The target is the sporulation-specific cell division protein SsgB from Streptomyces.

Target sequence: MHYHVDQTLHMELVLPSGKRLAVPTRLHYATQDPFAAIIVFQTGTVHQVSWALARDTLTEGLNRPTGQGNVHVWPVGSGPDAELNLALSSPHGTAWLTAPLPVVAQWLGRTYHLVPAGQEVSGLDMDAELSRLLDGAA

Starting nanobody, numbered sequentially: QVQLQESGGGLVQPGGSLRLSCAASGSVSRIFIMGWYRQAPGKQRELVAAIFDDGITIYADSVKGRFTISRDNAKNTVYLQMNSLKPEDTAVYYCTAVFYSDNERYWGQGTQVTVSS

In silico complex, binder last:
């Protein structure tokens, strides 16, 4: 059985001019890819862009600054107004986005209810994966 | 208790250069990100530049190529080298920091930069 947990929200893109642009966003988690959290920016449009993060990296970033290189995740504030910050880097620059931290935390909680931390591998067919590896080595 | 102290502001002619410094002191833990914002009278505070502890940088488009941010992690200090200054760069410049140890964004008191003949 394949399941998913989705949450829509508005993130804000922090522009260098100080303006913020609202970005309609969908958070997506599926049991078929149990280690990944998918963020779909501009969801529901022809311009939507998906970005995959490790679920545990996003979870760590709810509690303390984490990440390096292409992905930095960190919280600011506490309570209902807390923000989750996300910096996504490429050779062309770095995008800085914010999201309401409680909304992301609630969604992650639902993903962990579906697939608990440390049990991601139990949703994979390990015998089939091992058989393919051994056949390839032969 | 953390304090951020800016220095290096002042009056400079168009085309000139200034170097801002900001040092963190007090009960200072490891710093995740340091940066600079600025605010001109009657305008919104805007990001100028930021630098993560791994050296990744963010620049406002209006300063890219003219300003360089750097940091000395051992001294808990961030620097902003500002070259080719324009009257539009006139503002109060605020240092910011976020530490690994808490969820607070810290701000300095600001330093005035004035670009005028």
């Amino acid at each position: 059985m394949h399941y998913h947990v989705d949450q829509t929200l508005h993130m804000e893109l922090v522009l260098p001019s100080g303006k913020r642009l609202a970005v309609p966003t969908r958070l997506h988690y599926a049991t078929q890819d149990p280690f990944a959290a998918i963020i779909v920016f501009q969801t529901g449009t022809v311009h939507q862009v998906s970005w995959a993060l490790a679920r545990d990296t996003l979870t760590e970033g709810l509690n303390r600054p984490t990440g390096q290189g292409n992905v930095h995740v960190w919280p600011v504030g506490s309570g209902p107004d807390a923000e989750l910050n996300l910096a996504l880097s490429s050779p062309h620059g770095t995008a800085w986005l914010t999201a309401p931290l409680p909304v992301v935390a609630q969604w992650l909680g639902r993903t962990y209810h579906l697939v608990p931390a440390g049990q991601e591998v139990s949703g994979l067919d390990m015998d089939a994966e091992l058989s393919r590896l051994l056949d390839g080595a032969a | 208790q953390v304090q951020l102290q800016e220095s290096g502001g002042g009056l400079v002619q168009p085309g000139g250069s200034l170097r801002l410094s900001c040092a963190a002191s007090g009960s200072v833990s490891r710093i995740f990100i340091m940066g600079w914002y600025r605010q001109a009278p009657g305008k919104q505070r805007e990001l100028v530049a930021a630098i993560f502890d791994d050296g990744i940088t963010i620049y406002a488009d209006s300063v890219k190529g003219r300003f360089t941010i750097s940091r000395d992690n051992a001294k808990n200090t961030v620097y902003l080298q500002m070259n080719s200054l324009k009257p539009e760069d006139t503002a109060v410049y605020y240092c910011t920091a976020v530490f690994y140890s808490d969820n607070e964004r810290y701000w300095g008191q600001g330093t005035q930069v004035t670009v005028s003949s």

All structures and effects on binding described here are computed, and none has been tested experimentally.

Adding F99Y and R105S to the binder's CDR3 should make binding tighter. Y99, like the phenylalanine before it, only grazes target P65. R105 lies against target W96, whereas the small serine just brushes target V76. Binder I33 and I58 now pack against W96, and binder V98 against target W74. Removing the long, charged arginine may let these hydrophobic side chains settle onto the tryptophans, although the two mutations are not tested separately. This variant becomes the template.

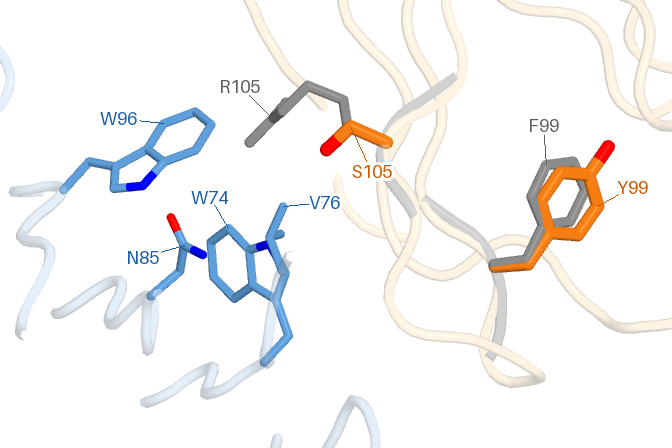
R105S and F99Y near target W74, V76, N85 and W96, with old side chains in gray, new ones in orange and target residues in blue. Only one of the repeated predictions is pictured each time, with dashes for its possible hydrogen bonds; some don't hold up in repeat predictions, and the text doesn't count them.

In this binder, I56D with Y99S sharply reduces predicted binding. In the template, I56 of CDR2 rests on target G69 and H72, and Y99 skims target P65. The variant cannot be placed reliably, so its contacts are unknown. Replacing a hydrophobic packing group with a carboxylate is plausibly costly, but the loss of the ring at 99 may also contribute. The template is kept.

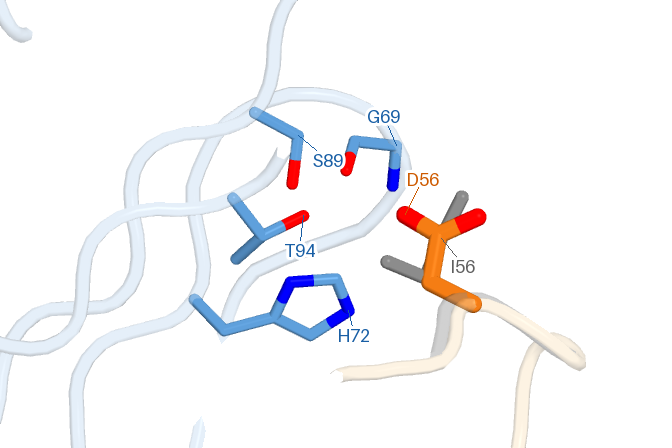
I56D, laid onto the template's pose, with target G69, H72, S89 and T94.

Variant Y100F/S105R, modeled against the target, shows a large loss in affinity. No dependable binding mode emerges. The CDR3 residue Y100, which packs on target P65, loses only its hydroxyl, while position 105 regains the starting arginine. The arginine may undo the earlier packing around target W96, or the hydroxyl may matter more than its contacts suggest. Neither mutation is retained.

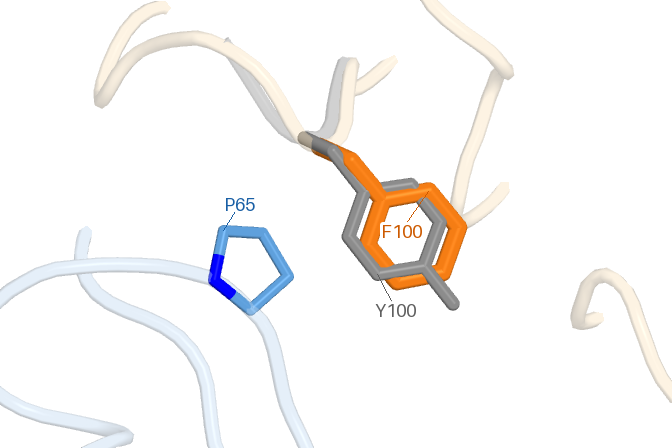
Y100F beside target P65.

What is modeled next is I56L with Y100W, and it appears to impair binding severely. Both mutations preserve chemical class, yet the position of the binder becomes uncertain. Leucine branches differently from the isoleucine that fits target G69 and H72, and tryptophan is larger than the tyrosine on target P65. Shape may therefore matter at one or both sites. The template is unchanged.

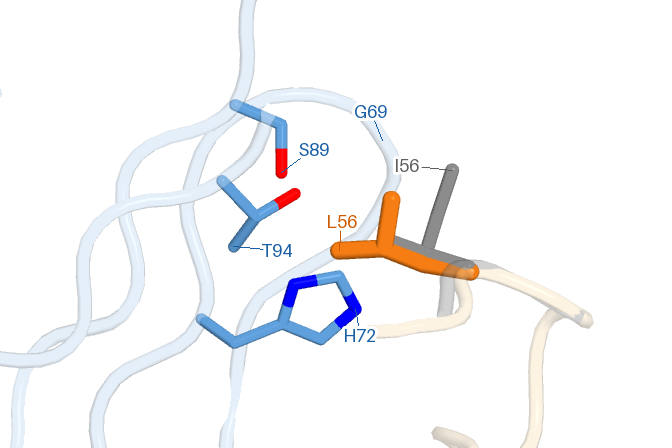
I56L, superposed on the template's pose, with target G69, H72, S89 and T94.

As for the Y99F/N103D variant, it is predicted to bind the target far worse. In the template, N103 of CDR3 packs against target P75 and forms a main-chain hydrogen bond with target G77. Aspartate has a similar shape but would bring a charge next to the nonpolar proline, while F99 restores the starting residue. With no trustworthy model of the complex, the cause remains open, and both mutations are dropped.

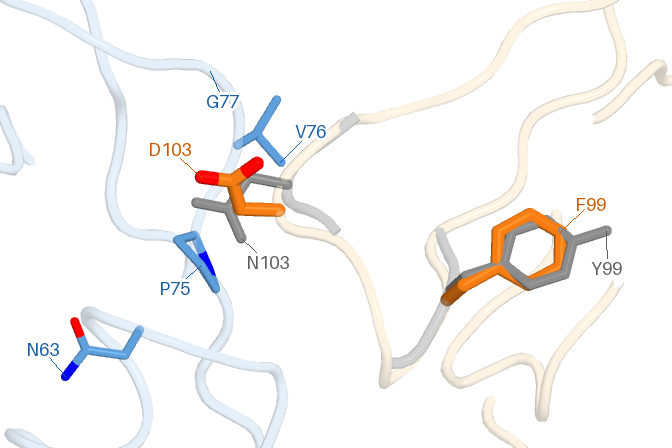
N103D and Y99F with target N63, P75, V76 and G77.

With Y99S and N103A, the binder's predicted hold on the target is much looser. A103 keeps the P75 contact and the backbone bond to G77 on the target, and S99 still grazes target P65. The visible loss lies in CDR1, where I33 leaves target W74 and W96. Trimming two CDR3 side chains may remove support for neighboring packing. The template stays.

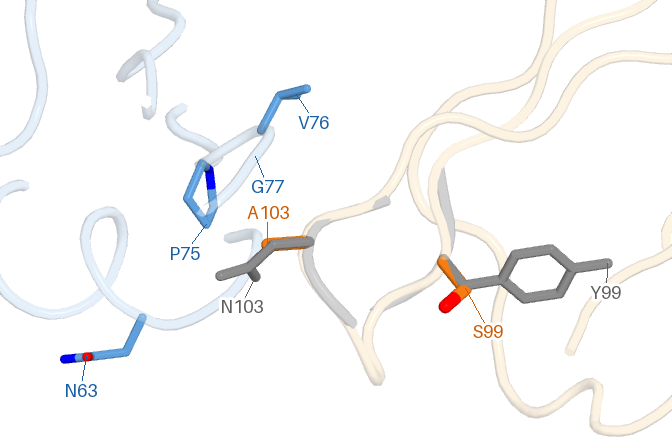
N103A and Y99S with target N63, P75, V76 and G77.

Adding T57K and Y100V to the binder should make binding much weaker. In CDR2, lysine at 57 is as marginal to target T94 as threonine is. V100 only brushes target R64 and P65, where the tyrosine packs against the proline. The shorter reach of valine is a likely cause, although an effect of the added charge cannot be excluded. The variant is set aside.

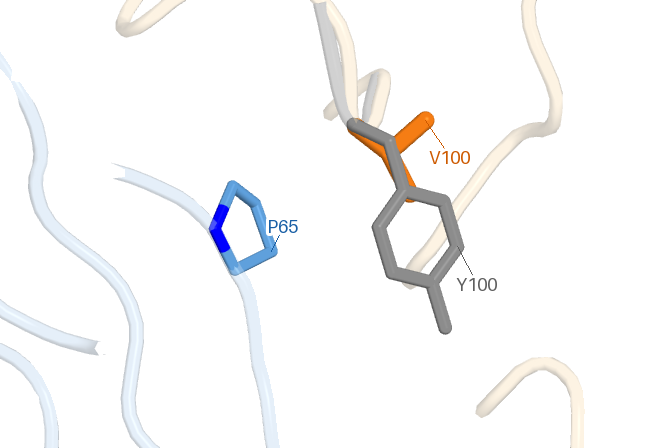
Y100V beside target P65.

In this binder, Y100L with S105T greatly reduces predicted binding. Leucine removes the flat ring that meets target P65, and threonine adds a methyl group at a position that just reaches target V76. The complex is too uncertain for new contacts to be assigned. The result is consistent with a preference for tyrosine at 100 but does not isolate it, and the template is retained.

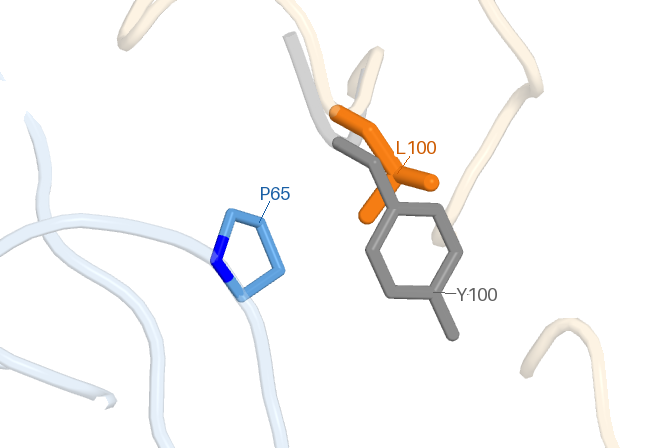
Y100L beside target P65.

Variant I33L/N103T, modeled against the target, shows a gain in affinity. L33 in CDR1 keeps the packing on target W74 but gives up the contact that isoleucine makes with target W96. T103 preserves both the packing on target P75 and the backbone bond to target G77, and framework D61 of the binder leaves target P16. These contacts do not explain the gain, though the β-branched threonine might steady the backbone facing G77. Both mutations are carried into the new template.

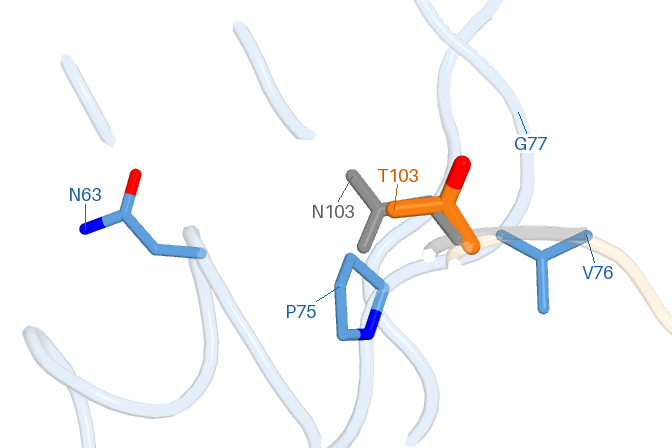
N103T with target N63, P75, V76 and G77.

Modeled here is I58F with T103L, which appears to impair binding strongly. F58 in CDR2 packs on target T94 and W96 as isoleucine does, and L103 retains the contacts with target P75 and G77. In the binder framework, D61 replaces A60 against target P16. The larger side chains may shift the binder slightly, but the contacts give little reason for so large a loss. The template stands.

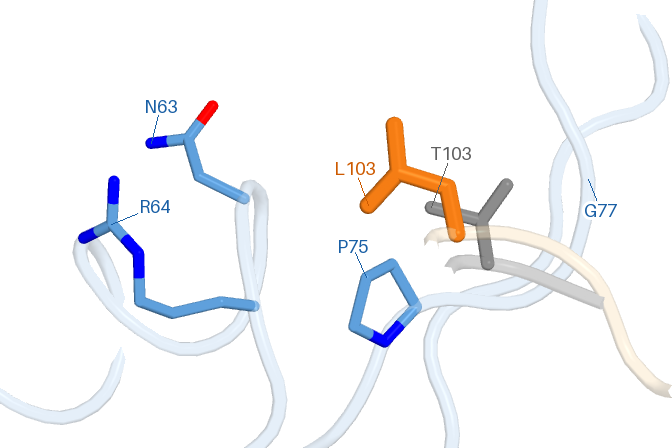
T103L with target N63, R64, P75 and G77.

The D54E/T103V variant is expected to bind the target much worse. E54 in CDR2 keeps the aspartate's hydrogen bonds to target H72 and the backbone of target G69, and also reaches target Q68. However, binder I56 loses G69, as though the longer acid displaced the loop. V103 keeps the backbone bond to target G77 but no longer packs on target P75, and binder D61 returns to target P16. Neither mutation is adopted.

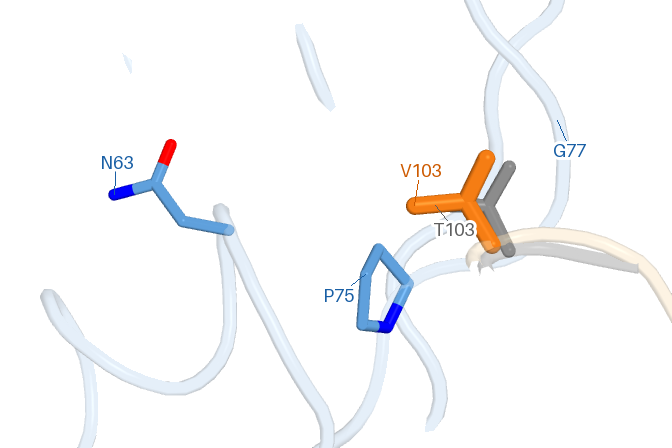
T103V with target N63, P75 and G77.

With L33F and F52Y, the binder's modeled grip on the target is far looser. In the template, L33 and the CDR2 residue F52 both pack on target W74, and F52 also meets target H72 and A87. The variant has no well-defined placement. An extra ring may crowd the tryptophan, or the new hydroxyl may be buried without a partner. The template is kept.

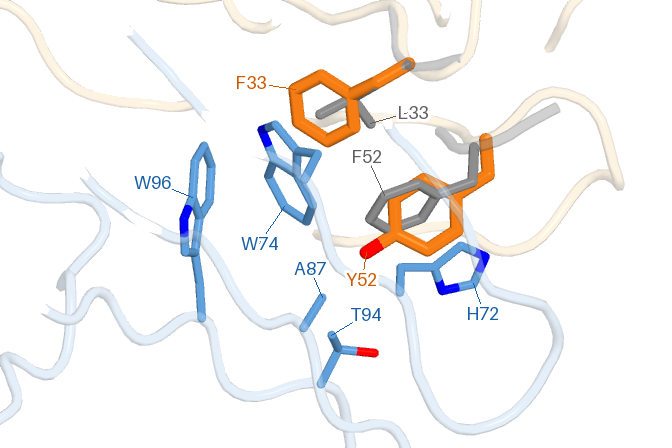
F52Y and L33F, laid onto the template's pose, with target H72, W74, A87, T94 and W96.

Adding I58F and Y99L to the binder should make binding weaker. F58 again covers target T94 and W96, and L99 grazes target P65 as tyrosine does. Binder L33 gains contact with target W96, and binder D61 with target P16, so added contacts do not ensure a better outcome. The loss is milder than when I58F accompanies T103L, but its source is unclear. The template is unchanged.

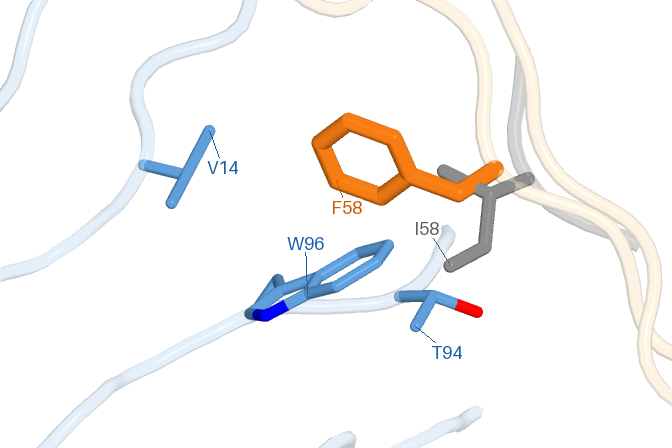
I58F with target V14, T94 and W96.

In this binder, D54S with Y100F sharply lowers predicted binding. S54 keeps a hydrogen bond to target H72 but loses the one to the backbone of target G69, and binder I56 also leaves G69. F100 still packs on target P65, while binder D61 gains target P16. As with glutamate at 54, CDR2 partly releases G69, suggesting that aspartate has the length needed to seat this loop. The missing hydroxyl at 100 may also contribute. Both mutations are discarded.

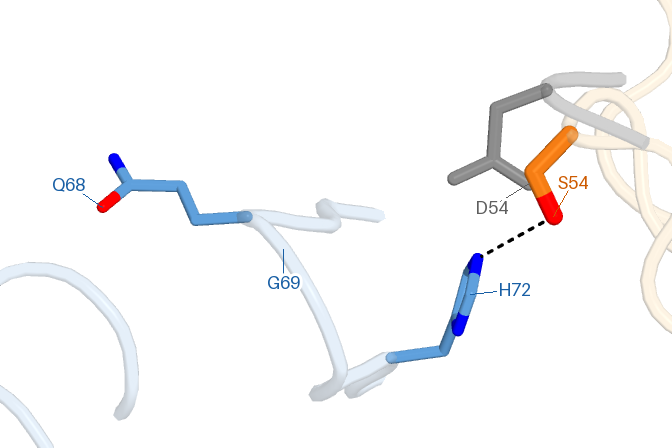
D54S with target Q68, G69 and H72.

Variant I56V/Y100H, modeled against the target, shows a loss in affinity. The shorter V56 holds target H72 but no longer reaches target G69, and H100 makes only glancing contact with target R64 and P65. Reduced packing at either site could account for the decline. The template remains in place.

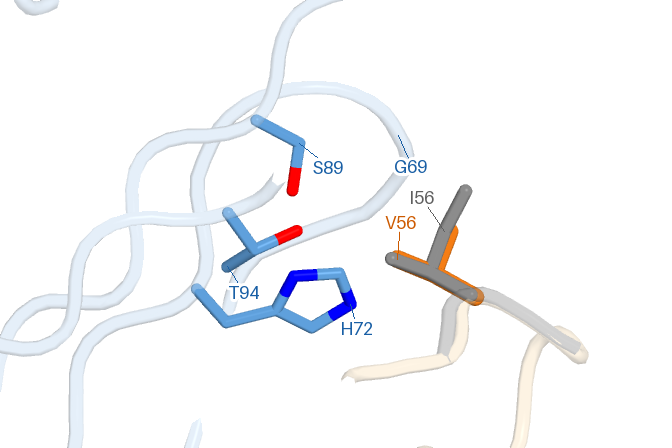
I56V with target G69, H72, S89 and T94.

Modeled in this case is I56V with Y100L, which appears to impair binding greatly. V56 here packs on both G69 and H72 of the target, and L100 on target P65, so the contacts do not explain the loss. Because the preceding variant shares I56V, histidine appears better tolerated than leucine at 100 in this background, perhaps because it is aromatic and polar like tyrosine. The template is retained.

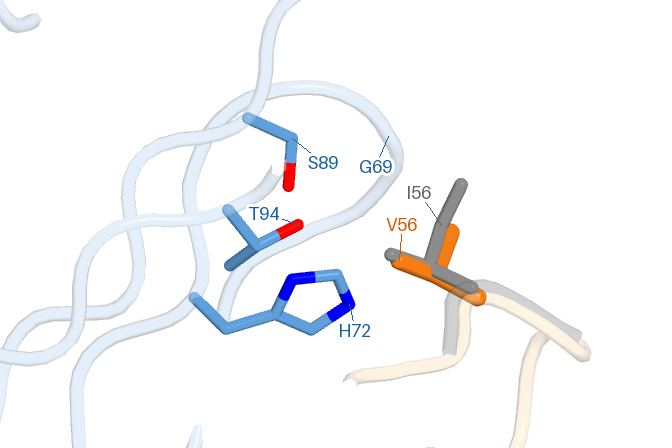
I56V shown against target G69, H72, S89 and T94.

The best design overall carries I33L, F99Y, N103T and R105S. It is predicted to bind far better than the starting nanobody, with moderate confidence in the modeled interface.

Final sequence: QVQLQESGGGLVQPGGSLRLSCAASGSVSRIFLMGWYRQAPGKQRELVAAIFDDGITIYADSVKGRFTISRDNAKNTVYLQMNSLKPEDTAVYYCTAVYYSDTESYWGQGTQVTVSS

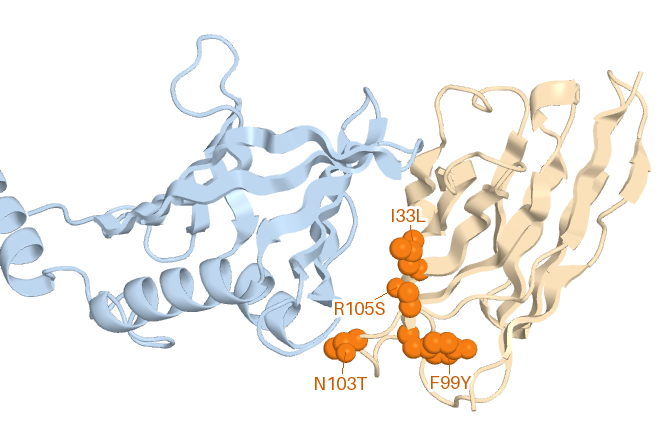
The final complex, with the target in pale blue, the binder in pale orange and side chains that differ from the start as orange spheres.

The predictions favor a binder that covers the target's strand residues H72, W74 and W96 with closely fitted hydrophobic side chains. Binder F32 packs on P65, H72 and W74, L33 on W74, F52 on H72, W74 and A87, and I58 on T94 and W96. The framework extends this surface: binder L47 packs on target W96 and P16 and forms a backbone hydrogen bond with P16, while binder A60 and E46 rest on target P16 and S17, respectively.

Around this core, the models favor aspartate at binder position 54 to hydrogen-bond with target G69 and H72, isoleucine at 56 to pack on the same pair, and tyrosine at 100 against target P65. The preferred CDR3 also has threonine at 103, packing on target P75 with its backbone bonded to target G77, a small serine at 105, and tyrosine at 99 despite its slight contact.

The predictions argue against added bulk at 33, 52 and 58, new negative charge at 56 or 103, a return to arginine at 105, and replacement of D54, I56 or Y100, even by similar residues. Because every variant combines two mutations, these preferences are inferences from pairs, and they are best supported at 56 and 100, where several different substitutions all accompany weaker predicted binding.